Mutating a minibinder against an Hpt domain-containing protein

The starting design was a 91-residue minibinder that laid its fourth and fifth helices against a helical face of its target, an Hpt domain-containing protein from Sinirhodobacter.

Target sequence: MPAPSFSGPMPAQLAKALADAREQFIRRLVPQIVEIERLQAALDEPGQLAGAIGRLAAIIHKISGVAATVGFPDLGAQAAALDLQLQRLLRTPRPRVPTGLSAMLERLMDLMEDAAFDG

Starting design: VRDPFGPASPEELERAFREALRLLREFGKFEEAERLARFTWREVIADLKLFRLARRAAFRAQAEGQDPALIERALRAIRILFDERRRRARQ

Backbone model:
Amino acid sequence: MPAPSFSGPMPAQLAKALADAREQFIRRLVPQIVEIERLQAALDEPGQLAGAIGRLAAIIHKISGVAATVGFPDLGAQAAALDLQLQRLLRTPRPRVPTGLSAMLERLMDLMEDAAFDG
Amino acid sequence: VRDPFGPASPEELERAFREALRLLREFGKFEEAERLARFTWREVIADLKLFRLARRAAFRAQAEGQDPALIERALRAIRILFDERRRRARQ
């Protein structure tokens, strides 16, 4: 009967898979930071608002699904809080940017930048 | 026992700050570099808005397709400053 690959000390395969996932997550952060910054500015443009909300939601939803697993729980929590607000806006026929959304995006980008340098 | 990974010296932090400014100018980020040059490295790492200005200017240069080797040098210089900011936050 084969031994479980995860018995005893942390299996090398699990540790490597997590390290690889973390590295891939970090590699995506810099382009995502730049895109979030551009989309934040687009929220002030009436013709771009709906598109910016959709693009922000897609990026931030992906971050919220991965960040805690690869060792960035504060980033994951911030992304999850933003994702909830963005999903509500996506279901709103004529959305208005909530007071404080821009500040939440700034904090998210700070946490993303911190993660990019920590890695 | 020698610790090559200990805290950066003030001289190393000054050099990292000057290198970051030089590279931002090389990337055409003149407004950002001019604004940052009015401050000491101590002021930049203490003020989140100033530190963020430096870091995001480098990230924008990277997204604009600037030379990857120069971008890596700029981000490495900014990392030296970031590590000192983090060290002080733990104190």

Binder arginines 52, 55, 56 and 86 formed salt bridges along an acidic strip of the target, comprising Glu106, Asp110, Glu113, Asp114 and Asp118, while Arg60 paired with target Glu37. Binder Phe59 and Ala63 covered a hydrophobic patch of target Val30, Ile33 and Val34, and both helices gathered around target Phe117. All structures and binding effects described here were computed, not measured.

The first mutant had asparagine in place of Arg55 and glutamine in place of Leu75. Against the starting design, it was predicted to lose on binding. Arg55 had lain against target Phe117 and paired with Glu113 and Asp114, whereas Leu75 only grazed Phe117. The mutant could not be placed reliably on the target, and neither mutation could be blamed separately.

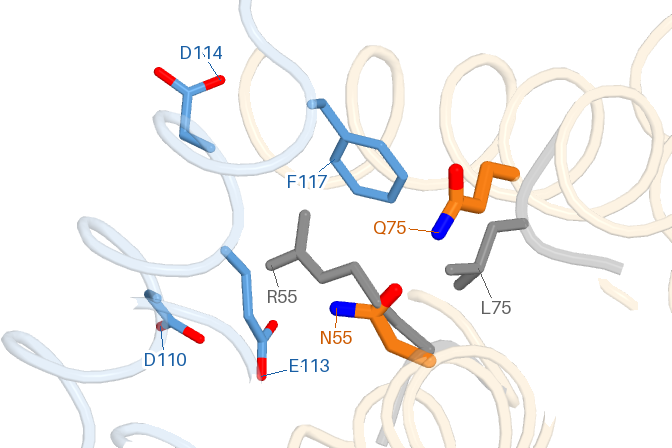
Asparagine in place of Arg55 and glutamine in place of Leu75 near target Glu113, Asp114 and Phe117, with old side chains gray, new ones orange and target residues blue. Throughout, dashed lines are the polar contacts of just the one model drawn; the text goes by what most predictions agree on, which may be fewer bonds.

Once histidine was introduced in place of Phe82, predicted binding became tighter, and this mutant became the current lead. On helix 5, phenylalanine had rested against target Asp114 and Phe117; histidine kept the Phe117 contact. A smaller, polar ring may better suit a position bordered by carboxylates.

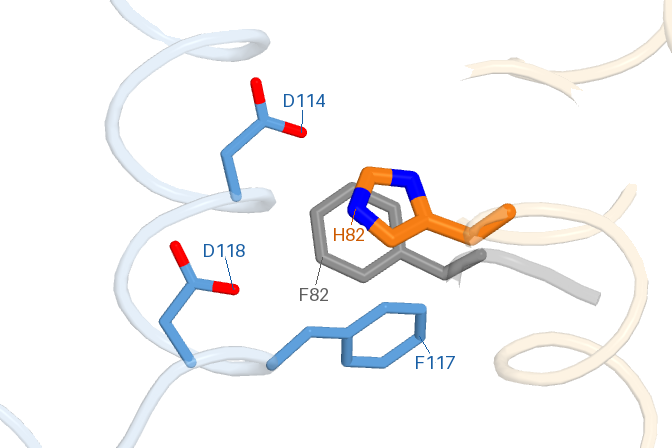
Histidine in place of Phe82, beside target Asp114, Phe117 and Asp118.

According to the prediction, the mutant with glutamine in place of Leu48 and valine in place of Ala63 bound better than the current lead, and both helix 4 mutations were kept. Gln48 hydrogen-bonded to target Asp110, which leucine had scarcely reached. Val63 extended alanine's contact with target Val34 to Val30 and Pro31, and His82 gained a hydrogen bond to target Asp118. Either mutation, or both, could have supplied the benefit.

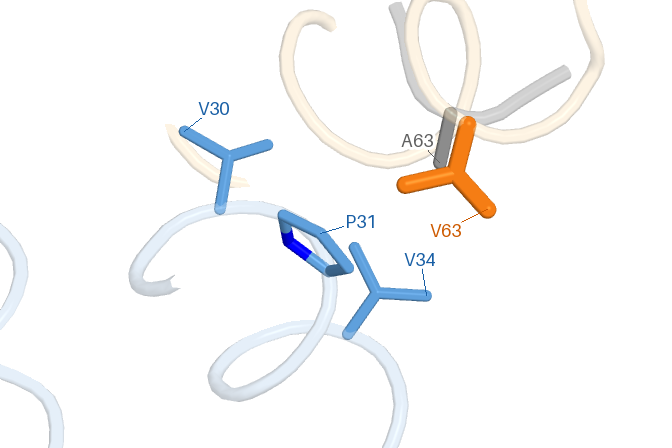
Valine in place of Ala63, beside target Val30, Pro31 and Val34.

With tyrosine in place of Gln62, modelled binding fell far short of the current lead's. The ring lay against target Val30, which glutamine had only brushed, but His82 lost its hydrogen bond to target Asp118. These small changes did not readily explain so large a loss.

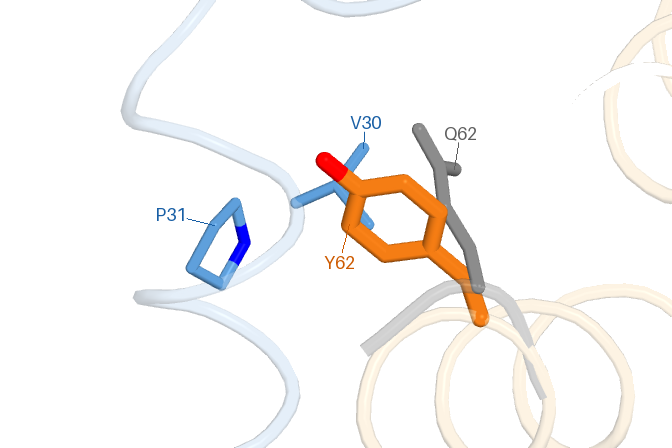
Tyrosine in place of Gln62, beside target Val30 and Pro31.

The outcome of lysine in place of Arg55 was a predicted gain in binding, and the mutation was carried forward. Lysine still lay against target Glu113 and Phe117 and paired with Glu113, although the bridge to Asp114 disappeared, as did Val63's contact with target Val30. The positive charge was conserved, but the contacts left the gain unexplained.

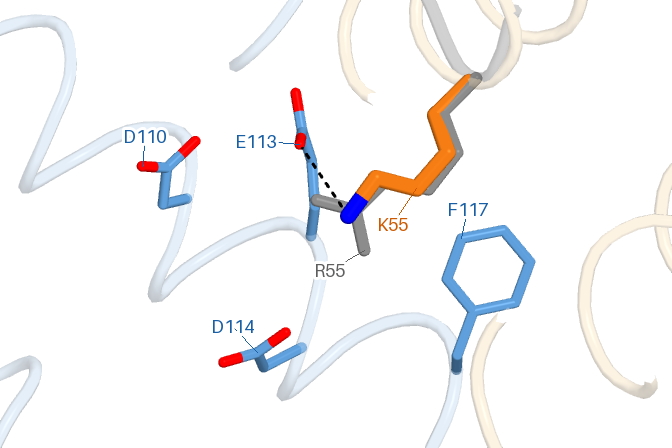
Lysine in place of Arg55, beside target Glu113, Asp114 and Phe117.

Against the current lead, glutamine in place of Arg79 won on computed binding and was adopted. Like arginine, it reached from helix 5 to rest on target Phe117 and hydrogen-bond to its backbone, a role that requires no charge. Meanwhile Lys55 switched its salt bridge from target Glu113 to Asp114.

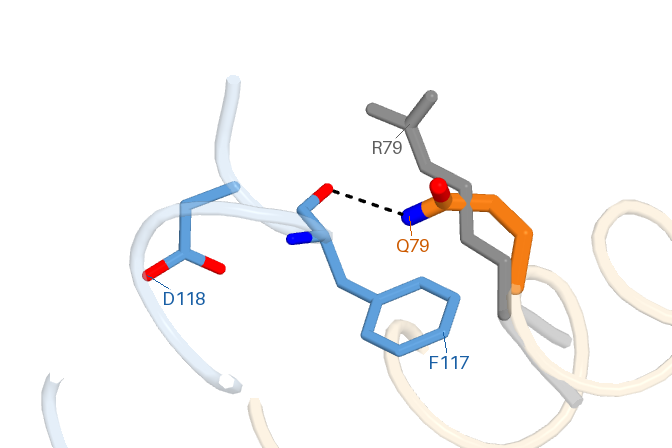
Glutamine in place of Arg79, beside target Phe117 and Asp118.

Once aspartate was introduced in place of Glu14, the binder was predicted to be neither tighter nor weaker, and the lead stood. Neither side chain at this helix 1 position made lasting contact with the target.

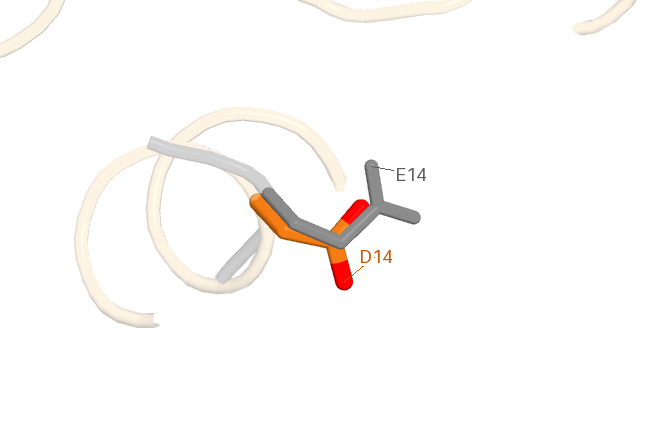
Aspartate in place of Glu14, with no target residue close enough to be drawn.

According to the prediction, the mutant with methionine in place of Arg56 bound worse than the current lead. Arginine had paired with target Glu106, Asp110 and Glu113 and leaned on Met109. Methionine turned instead to target Ile33, Val34 and Glu37. Although binder Arg52 picked up a bridge to Glu113, the new contacts apparently could not replace a positive charge among those acids.

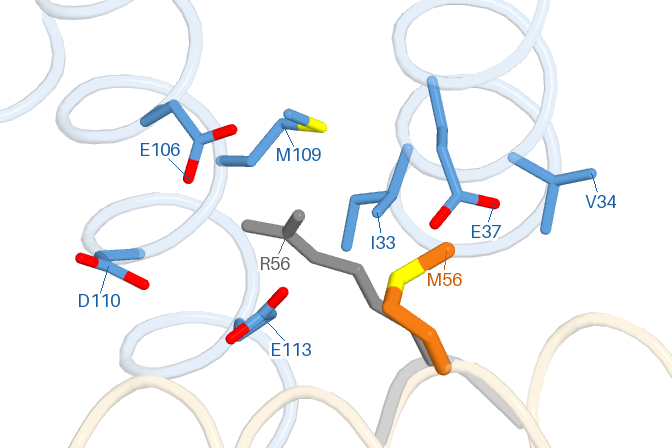
Methionine in place of Arg56, among target Ile33, Val34, Glu37, Glu106, Asp110 and Glu113.

With proline in place of Arg60, the mutant greatly underperformed the current lead in predicted binding. Arginine had touched target Val34 and paired with Glu37; for the mutant, no dependable arrangement emerged. Proline lacks both the charge and a backbone amide hydrogen, so it probably disturbed helix 4 as well.

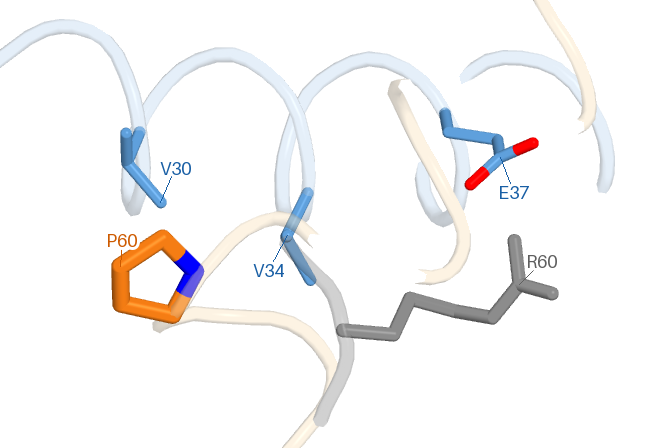
Proline in place of Arg60, overlaid on the earlier design's pose near target Val30, Val34 and Glu37.

The outcome of glutamate in place of Arg56 together with arginine in place of His82 was a large predicted loss of binding. The mutant's position on the target was uncertain. Reversing the charge that faced target Glu106, Asp110 and Glu113 plausibly caused repulsion, but giving up histidine's contacts with target Asp114, Phe117 and Asp118 may also have mattered.

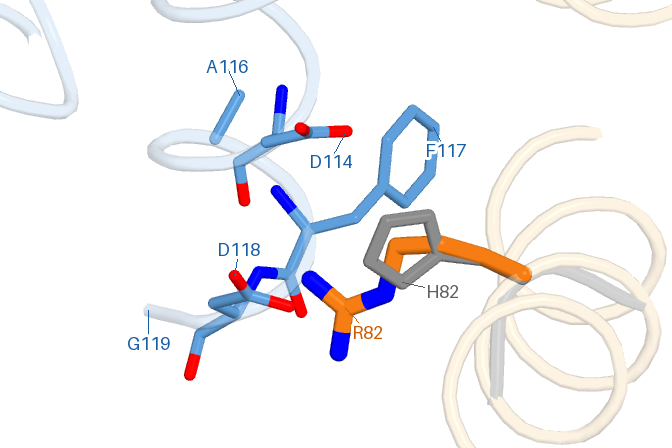
Arginine in place of His82, overlaid on the earlier design's pose near target Asp114, Phe117 and Asp118.

Against the current lead, tyrosine in place of Gln79 was expected to lose on binding. Tyrosine still touched target Phe117 but lacked the hydrogen bond to its backbone that both arginine and glutamine had made, suggesting that this bond mattered. Binder Gln48 also ceased to rest against target Asp110.

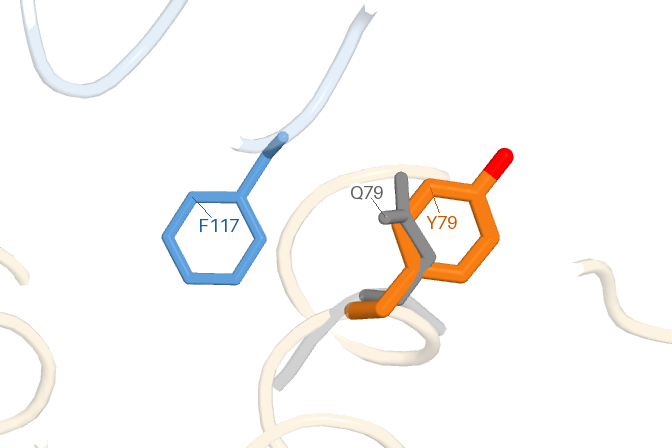
Tyrosine in place of Gln79, beside target Phe117.

Once lysine was introduced in place of Arg86, modelled binding became neither tighter nor weaker, and arginine was retained. In the lead it reached from helix 5 to target Asp114 and Asp118, while lysine paired only with Asp118. The bridge to Asp114 therefore seemed dispensable.

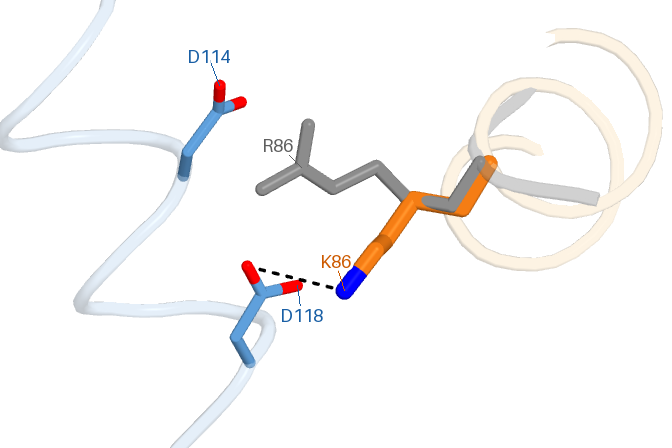
Lysine in place of Arg86, beside target Asp114 and Asp118.

According to the prediction, the mutant with proline in place of Leu75 bound worse than the current lead. Leucine had by now settled against target Phe117, whereas proline made no persistent target contact. The cost may have reflected lost hydrophobic cover, strain in helix 5, or both.

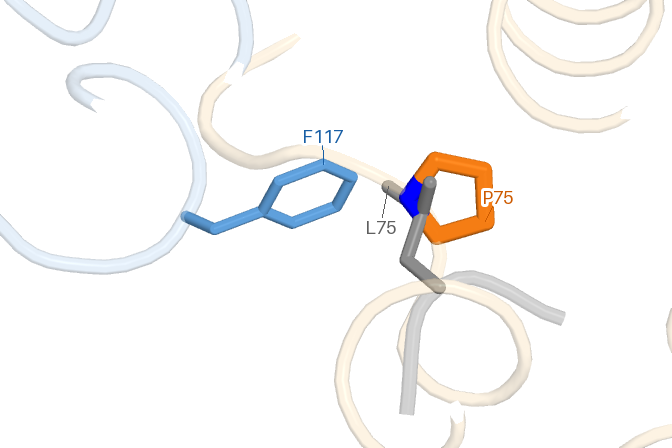
Proline in place of Leu75, beside target Phe117.

With valine in place of Phe59, computed binding fell far below that of the current lead. The ring had spanned target Val30, Ile33, Glu113 and Phe117, but valine reached only Val30. Hydrophobic character alone was apparently insufficient without the size to cross the site.

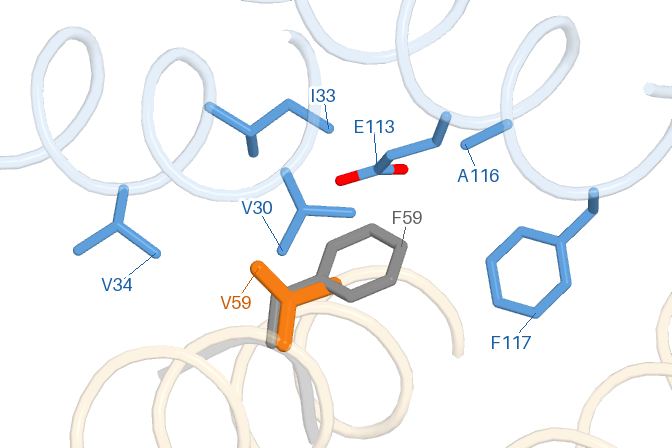
Valine in place of Phe59, among target Val30, Ile33, Glu113 and Phe117.

The outcome of leucine in place of Val63 with valine in place of Ile78 was a large loss of predicted binding. Leu63 added target Val30 and Pro31 to the Val34 contact, and Val78, like isoleucine, touched target Phe117, but Phe59 lost contact with target Glu113. Crowding at 63 or a looser fit at 78 could have been responsible.

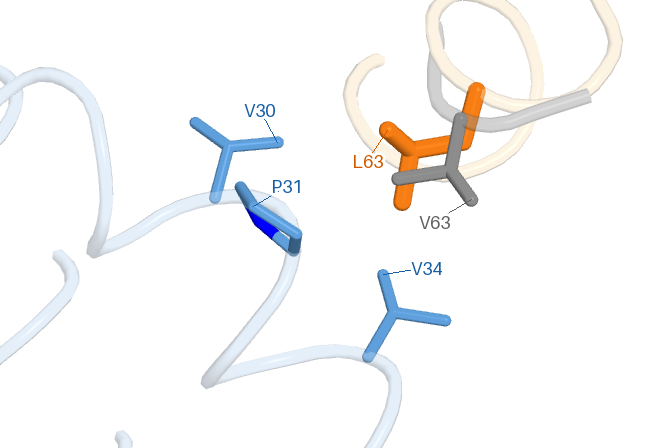
Leucine in place of Val63, beside target Val30, Pro31 and Val34.

Against the current lead, asparagine in place of Asp47 with tyrosine in place of Lys55 lost heavily on modelled binding. Loop position 47 had no stable target contact in either form. Tyr55 stayed against target Glu113 and Phe117 and hydrogen-bonded to Glu113, but the salt bridge to Asp114 was gone. Position 55 was the likelier cause, although this mutant did not isolate it.

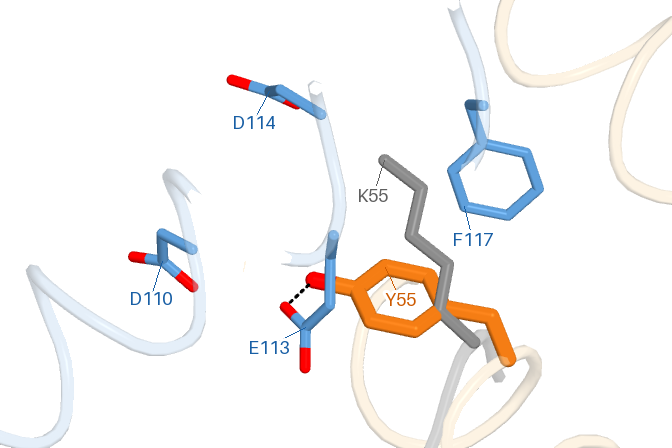
Tyrosine in place of Lys55, beside target Glu113, Asp114 and Phe117.

Once leucine was introduced in place of Lys55, predicted binding became far weaker. Leucine preserved the contacts with target Glu113 and Phe117 but could not pair with Asp114. Binder Phe59 also slipped off Phe117, and His82 lost its hydrogen bond to target Asp118. Taken with the other mutants at 55, this suggested a need for positive charge as well as a hydrocarbon stem.

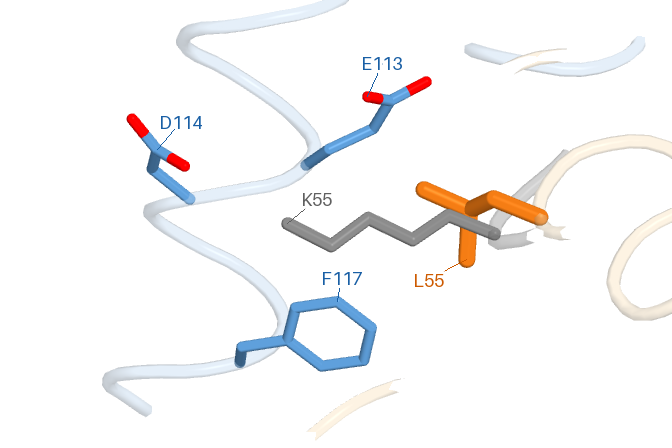
Leucine in place of Lys55, beside target Glu113, Asp114 and Phe117.

According to the prediction, the mutant with methionine in place of Arg56 and isoleucine in place of Val63 bound far worse than the current lead. Methionine again left the acidic strip for target Ile33, Val34 and Glu37, while Ile63 touched target Val30 and Pro31 as well as Val34. Since methionine alone had cost less, isoleucine probably added to the loss, perhaps through its extra bulk.

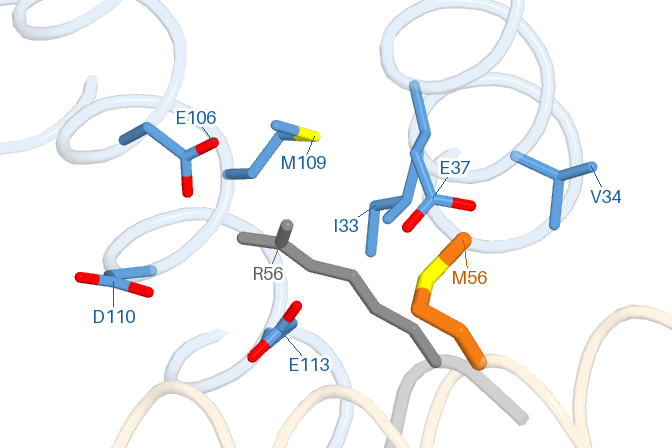
Methionine in place of Arg56, with target Ile33, Val34, Glu37, Glu106, Asp110 and Glu113.

The best design thus carried Gln48, Lys55, Val63, Gln79 and His82. It was predicted to bind far better than the starting design, and its interface was modelled with confidence.

Final design: VRDPFGPASPEELERAFREALRLLREFGKFEEAERLARFTWREVIADQKLFRLAKRAAFRAQVEGQDPALIERALRAIQILHDERRRRARQ

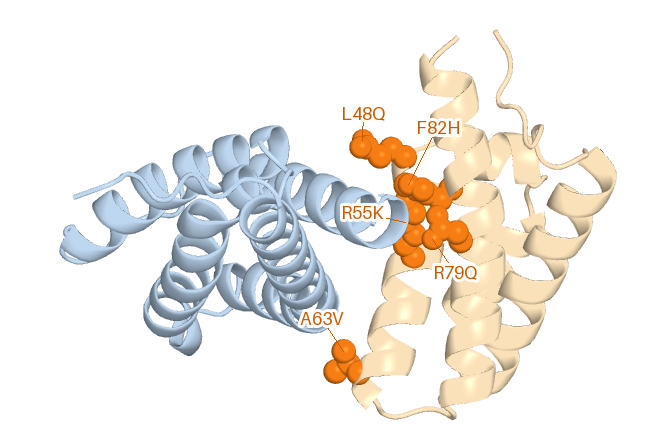
The final complex, with the target pale blue, the binder pale orange and side chains that differ from the start as orange spheres.

Overall, the predictions favored a binder that met the target's acids with positive side chains at 52, 55, 56, 60 and 86, notably lysine at 55 and arginine at 56. They favored a large ring at 59, linking the hydrophobic patch to target Phe117, with binder Leu75 and Ile78 enclosing that residue and a compact valine at 63 against target Val34. At the edges, the best design used polar hydrogen-bond donors: Gln48, Gln79 and His82. The changes to avoid were removing the positive charge at 55 or 56, shrinking Phe59, placing tyrosine at 62 or 79, putting proline into the contacting helices and, probably, enlarging Val63.